Student: How does a binder grip a shallow surface where an exposed tryptophan and other greasy groups lie among backbone amides and charges? That is the problem bacterial thioredoxin poses for this helical minibinder.

Target: MASEAVVEFTEENFEAEVMQADGPVLVDFWAPWCGPCRAIAPMIDQLASENSDKKVGKLNIDEAPGIAQKYGITGIPTLLVFKNGDVEHSFRGGNTTKAALQEALDASL

Starting binder: DDVRLFKELLEEAQEYFRELGIREAEENFEDFREYLEENGEEPEDYRKFLRFLRYSYPREMERFLRRVR

Here is the predicted structure of the unmutated complex.
Amino acid sequence: MASEAVVEFTEENFEAEVMQADGPVLVDFWAPWCGPCRAIAPMIDQLASENSDKKVGKLNIDEAPGIAQKYGITGIPTLLVFKNGDVEHSFRGGNTTKAALQEALDASL
Amino acid sequence: DDVRLFKELLEEAQEYFRELGIREAEENFEDFREYLEENGEEPEDYRKFLRFLRYSYPREMERFLRRVR
């Protein structure tokens, strides 16, 4: 069960929810087999709940490989901040911090 | 499907990626191995990880698969 604040992005909804969003969108690219991805999940949950005026969500690359391929996701976790259909910020690895993500979301307003 | 064959294929793929010097991929292989140790060696999980490799590293995987035939 996903956090109520965290949006589940899929191949079906990515265009509407991410590409055509009116504000910044943080997308956490993850997979069940990725330990570091699971380790940062609470941080993503907290970030989403604290930024309800923005869109924060997750995309399971096992279920949406076409989207992962489109954005060249070769290692996970990878977090991308989208604005107006473009990637504004990119973060790699499980050592990404909540403060860095918050700063990127704030800068992309 | 034969889990042993999947395991051998992934070990060979990991070695191939090491020969190419693709260090980011090494972390993916290590994460997957740890996942299998914790959750068991299910054929579907191997298929998902192989699909990830094919989508993320299509040219490398195409060359690898030709090499092992």

Tutor: None of these binders has been made or assayed, so structures and outcomes alike are computed. Each mutant is compared with the incumbent, the best design so far, and only improvements carry forward.

Student: Binder Phe32, in helix 2, rests against target Trp33. Does F32S make the binder less effective?

Tutor: Yes, far less, by prediction. No reliable bound arrangement emerges. Small, polar serine probably leaves the tryptophan poorly covered.

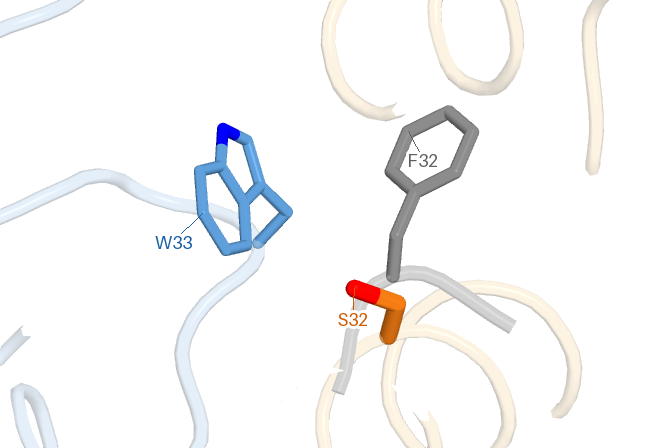
F32S beside target Trp33, with the old side chain gray, the new one orange and target residues blue. Only one of the repeated predictions is pictured each time, with dashes for its possible hydrogen bonds; the text counts only contacts that most of the models share.

Student: Binder Phe52, in helix 3, touches target Trp33, Ile61 and Thr74. Binder loop residue Tyr57 touches that threonine and hydrogen-bonds to its backbone. Tighter or looser after F52I/Y57R?

Tutor: Much looser in the model, with no dependable placement. Lost aromatic packing is a plausible cause, but neither replacement can be blamed alone.

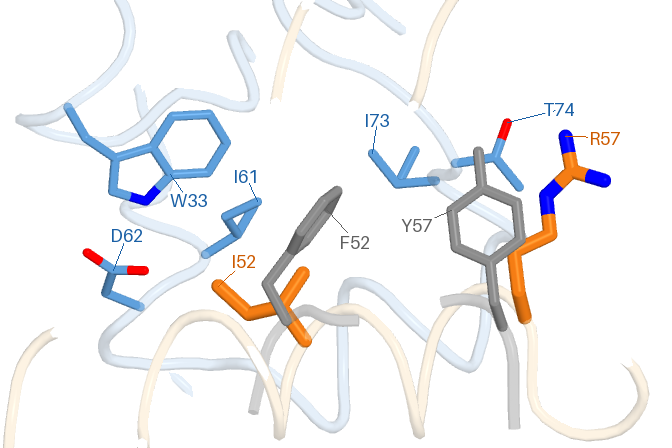
F52I/Y57R with target Trp33, Ile61, Asp62, Ile73 and Thr74.

Student: Binder Tyr55, in helix 3, lies against target Pro65 and Gln69. What is the expected effect of Y55R?

Tutor: It is expected to diminish binding. Arginine keeps both contacts, but binder Arg51 loses its hydrogen bond to the target's Asp62 backbone. Two positive charges a helical turn apart may repel each other.

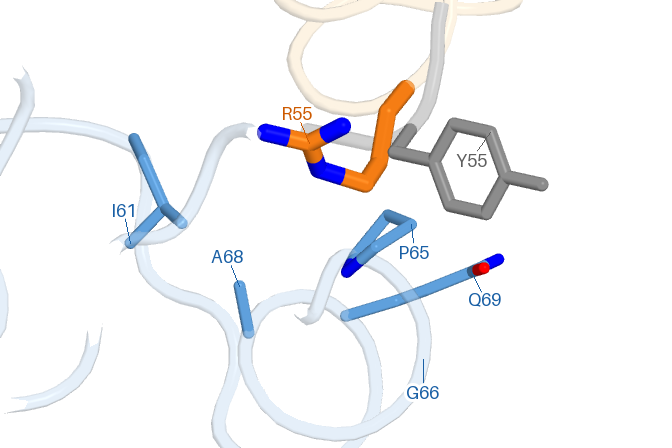
Y55R with target residues including Pro65 and Gln69.

Student: Binder Tyr35, in helix 2, covers target Pro32 and Trp33. Which way does binding move with Y35I?

Tutor: Sharply downward, the prediction says, leaving the binder's position uncertain. Isoleucine presumably cannot reproduce a flat ring's fit against proline and tryptophan.

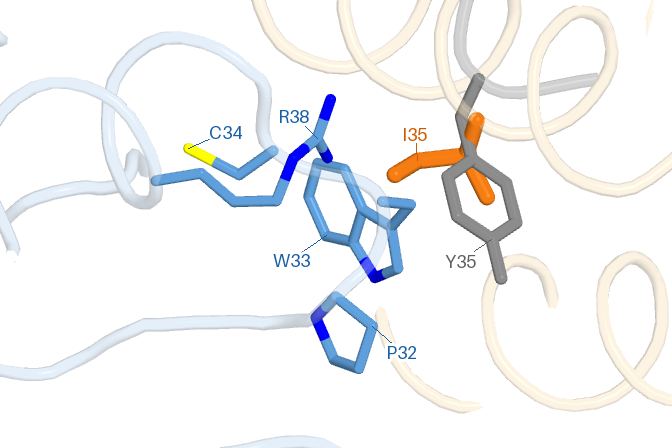
Y35I laid onto the earlier design's pose, with target Pro32, Trp33, Cys34 and Arg38.

Student: Binder Arg51, in helix 3, hydrogen-bonds to the backbone of target Asp62. What is the net effect of R51L?

Tutor: Essentially none is predicted. Leucine gives up the bond and meets target Pro65, perhaps an even trade of polar for nonpolar contact.

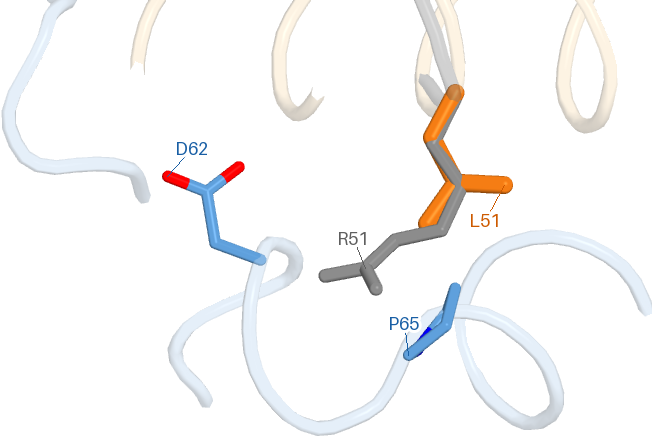
R51L with target Asp62 and Pro65.

Student: Binder Glu24, in helix 2, touches target Thr74 and Gly75, hydrogen-bonds to the threonine and the glycine's backbone, and forms a salt bridge with target Arg92. Does E24Q weaken or strengthen the grip?

Tutor: Neither; the computed grip is about the same. Glutamine retains only the packing against Gly75. Those polar bonds may barely repay the cost of stripping water from a charge.

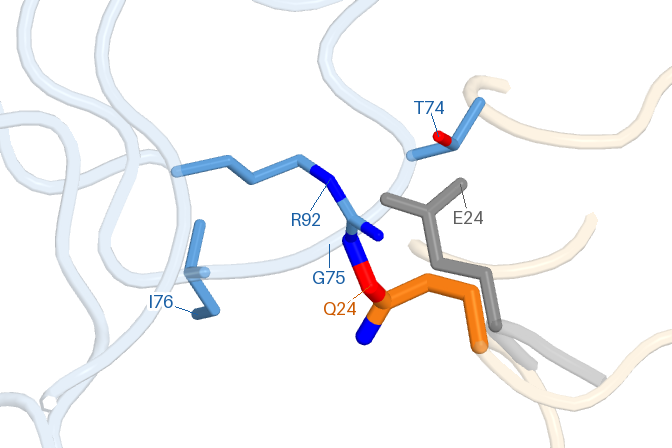
E24Q with target Thr74, Gly75, Ile76 and Arg92.

Student: Y35W/R51M alters the binder's ring over target Pro32 and Trp33, and its link to the Asp62 backbone. Is it less effective?

Tutor: Yes, predicted binding falls. Tryptophan keeps both ring contacts, and methionine reaches target Pro65. Binder Asn28 switches its hydrogen bond from the backbone of target Thr74 to that of Ile76, while binder Glu38 loses its salt bridge to target Arg38. Since position 51 tolerates leucine, the larger ring is the likelier culprit, though it is not isolated.

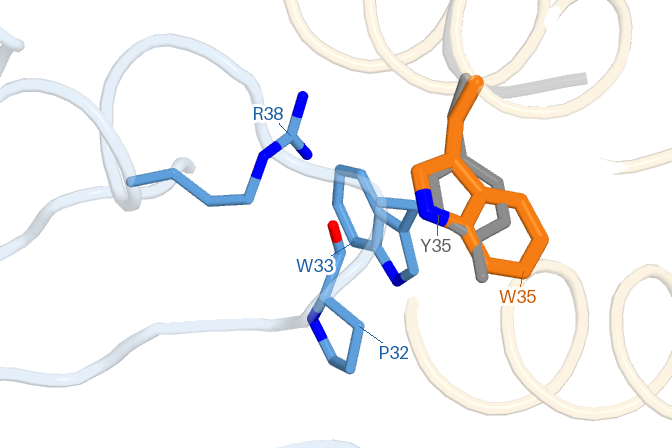
Y35W with target Pro32, Trp33 and Arg38.

Student: E24D/F32Y shortens the binder's acid facing target Thr74, Gly75 and Arg92, and adds a hydroxyl to its ring against target Trp33. Tighter or looser?

Tutor: Far looser, as modelled, with no convincing complex. Burying the hydroxyl could be costly, or aspartate could fit poorly; the pair cannot tell us which.

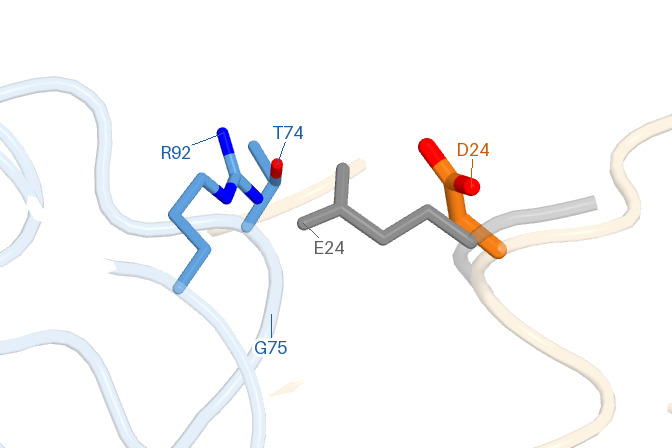
E24D with target Thr74, Gly75 and Arg92.

Student: Binder Asp31, in helix 2, touches target Trp33 and Pro36. Binder Ser56, in helix 3, touches target Thr74 and hydrogen-bonds to the Ile73 backbone. What should I expect from D31N/S56A?

Tutor: Enhanced binding is expected, making this the incumbent. Asparagine and alanine preserve the packing, although serine's hydrogen bond disappears. Shedding a charge or a hydroxyl may make burial easier, and alanine favors helices, but neither replacement earns separate credit.

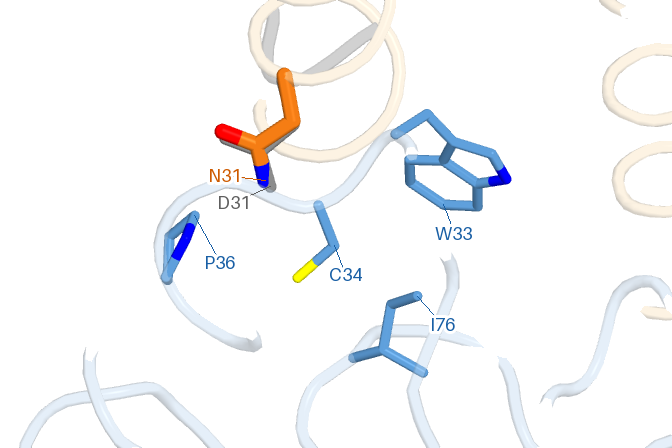
D31N with target Trp33, Cys34, Pro36 and Ile76.

Student: E24K/A56I reverses the binder's charge opposite target Arg92 and enlarges its alanine against target Thr74. In which direction does binding go?

Tutor: Steeply downward in the prediction, with no trustworthy docked position. Repulsion from the arginine, crowding at the threonine, or both could be responsible.

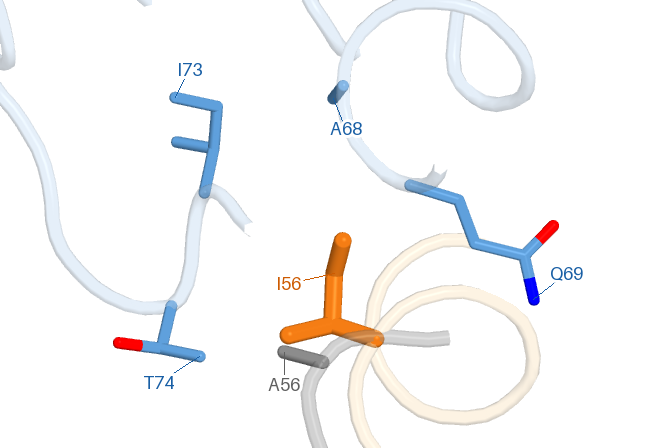
A56I with target Ala68, Gln69, Ile73 and Thr74.

Student: Binder Gln14, in helix 1, has no lasting target contact, while binder Tyr55 meets target Pro65 and Gln69. What is the net effect of Q14L/Y55N?

Tutor: A predicted net gain, so both join the incumbent. Leucine makes no persistent contact either, asparagine keeps only Gln69, and binder Arg51 now leans on Pro65. The smaller side chain may let helix 3 settle, or leucine may stabilize the binder's fold.

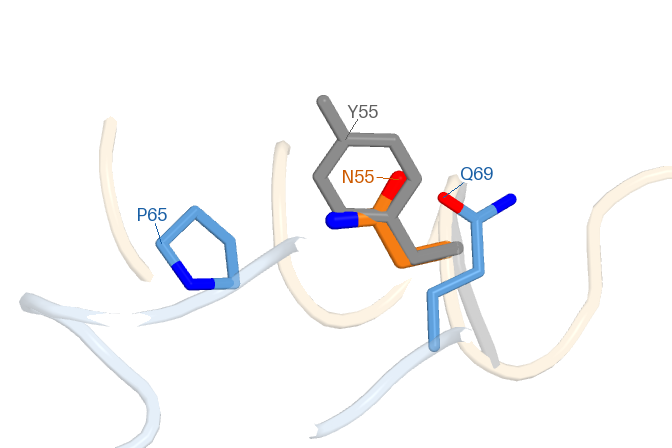
Y55N with target Pro65 and Gln69.

Student: Binder Leu53, in helix 3, does not consistently touch the target. Does L53I weaken or strengthen the grip?

Tutor: It strengthens the modelled grip and becomes the incumbent. Isoleucine also stays off the target, but neighboring Phe52 gains contact with target Ile73, while binder Glu38 loses its salt bridge to target Arg38. The benefit seems indirect, possibly through repacking within the binder.

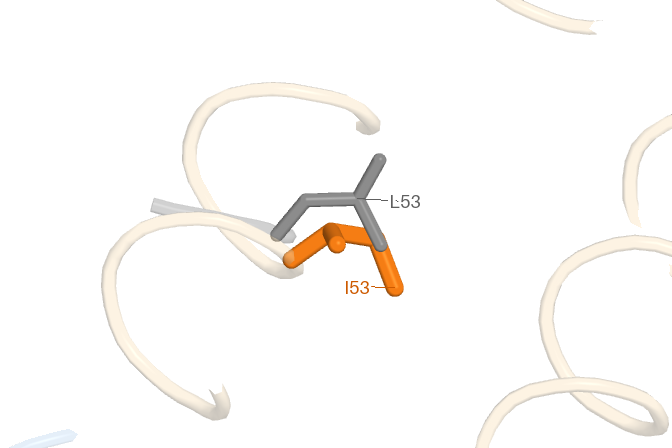
L53I, with no target residue near enough to draw.

Student: Binder Asn31 touches target Trp33 and Pro36, and binder Phe49, in helix 3, touches that same tryptophan. Does N31Y/F49Y make binding less effective?

Tutor: Yes, according to the prediction. Both tyrosines keep those contacts and Tyr31 adds target Cys34, but binder Phe52 loses target Ile73. Extra bulk around the tryptophan may displace helix 3.

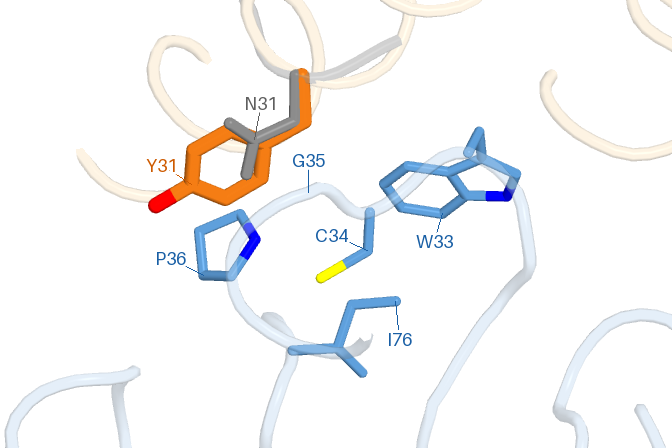
N31Y with target Trp33, Cys34, Gly35, Pro36 and Ile76.

Student: Binder Lys48, in helix 3, lies against target Asp62 and pairs with the charge of target Glu63. Tighter or looser after K48R?

Tutor: Neither, really, in the model. Arginine still touches Asp62 and moves the salt bridge there. This acidic patch apparently accepts either positive side chain.

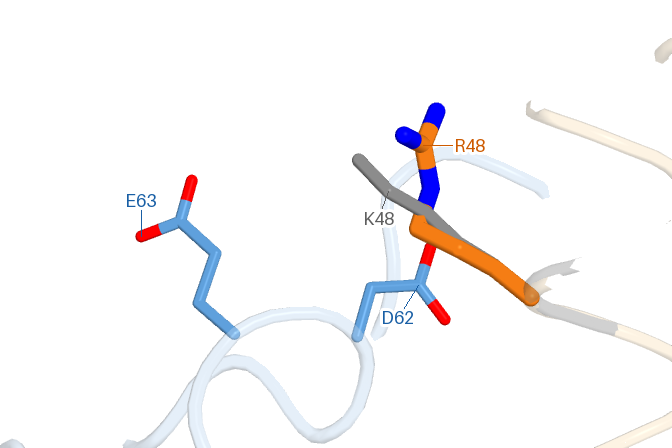
K48R with target Asp62 and Glu63.

Student: Binder Ala56 sits against target Thr74. What effect is expected from A56T?

Tutor: Greatly diminished binding is expected. Threonine keeps that contact and binder Glu38 regains its salt bridge, but binder Phe52 loses target Ile73, and binder Tyr57 loses both its packing and its hydrogen bond at Thr74. A branched side chain probably wedges this close approach open.

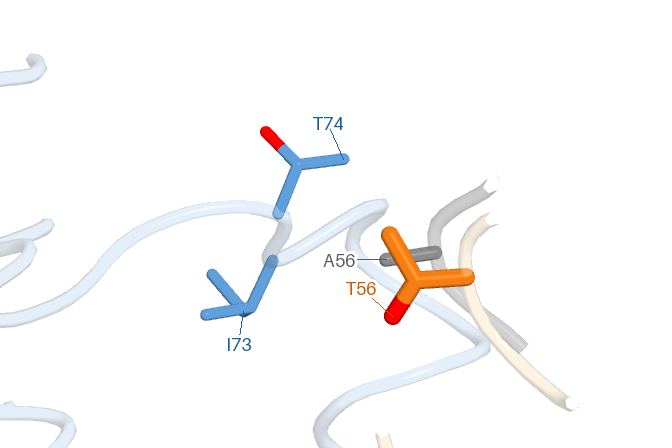
A56T with target Ile73 and Thr74.

Student: Binder Tyr16, in helix 1, lacks a stable target contact, and binder Asn31 meets target Trp33 and Pro36. Which way does Y16F/N31D move binding?

Tutor: No clear shift is predicted, so the incumbent stays. Phenylalanine remains off the interface and aspartate keeps both contacts. Binder Phe52 adds target Gly75, and binder Asn28 trades the backbone of target Thr74 for that of Ile76. Tolerance of aspartate hints that S56A matters more in the earlier pair, unless Y16F is compensating here.

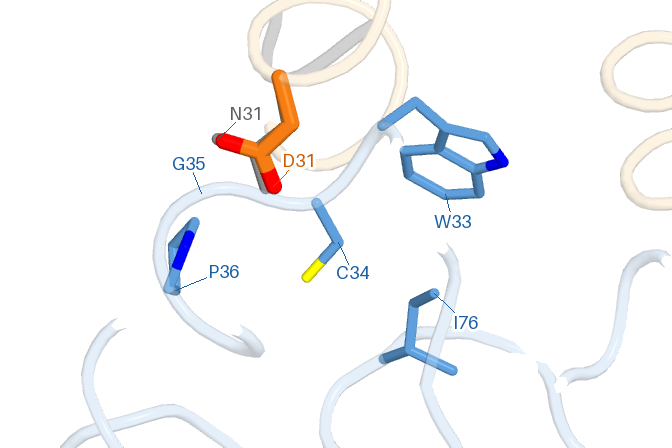
N31D with target Trp33, Cys34, Gly35, Pro36 and Ile76.

Student: Which design is best overall?

Tutor: The one carrying Q14L/D31N/L53I/Y55N/S56A. It is predicted to bind far better than the start, with a confidently modelled interface.

Its sequence: DDVRLFKELLEEALEYFRELGIREAEENFENFREYLEENGEEPEDYRKFLRFIRNAYPREMERFLRRVR

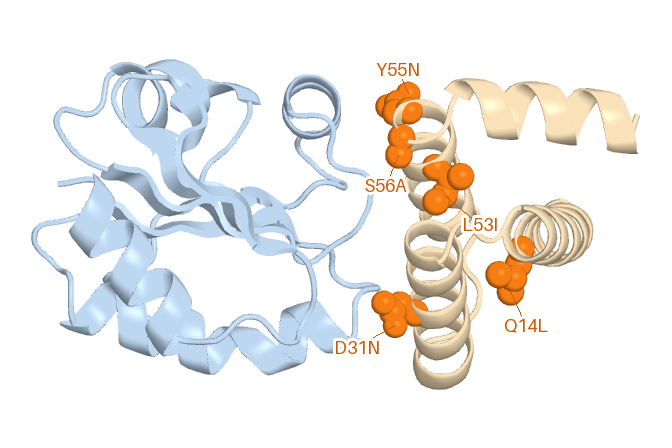
The final complex, with the target pale blue, the binder pale orange and side chains that differ from the start as orange spheres.

Student: So what does this target want from a binder?

Tutor: The predictions favor an aromatic cradle for target Trp33, built from binder Phe32, Tyr35, Phe49 and Phe52. The evidence is clearest at 32 and 35, where single replacements are very costly. Mutants that enlarge these rings or add hydroxyls also fare worse, though always alongside another replacement.

Along target Ile73 and Thr74, they favor a close approach: small alanine at binder position 56, Phe52 touching both residues, and Asn28 and Tyr57 hydrogen-bonding to the Thr74 backbone. Binder Ile53 appears to help indirectly, and Leu14 and Asn55 are favored as a pair.

The binder's charged positions look more forgiving, accepting glutamine at 24, arginine at 48 and leucine at 51. The predictions argue against stripping rings from the cradle, putting arginine at 55 or placing a branched side chain at 56, even when a salt bridge is gained in exchange.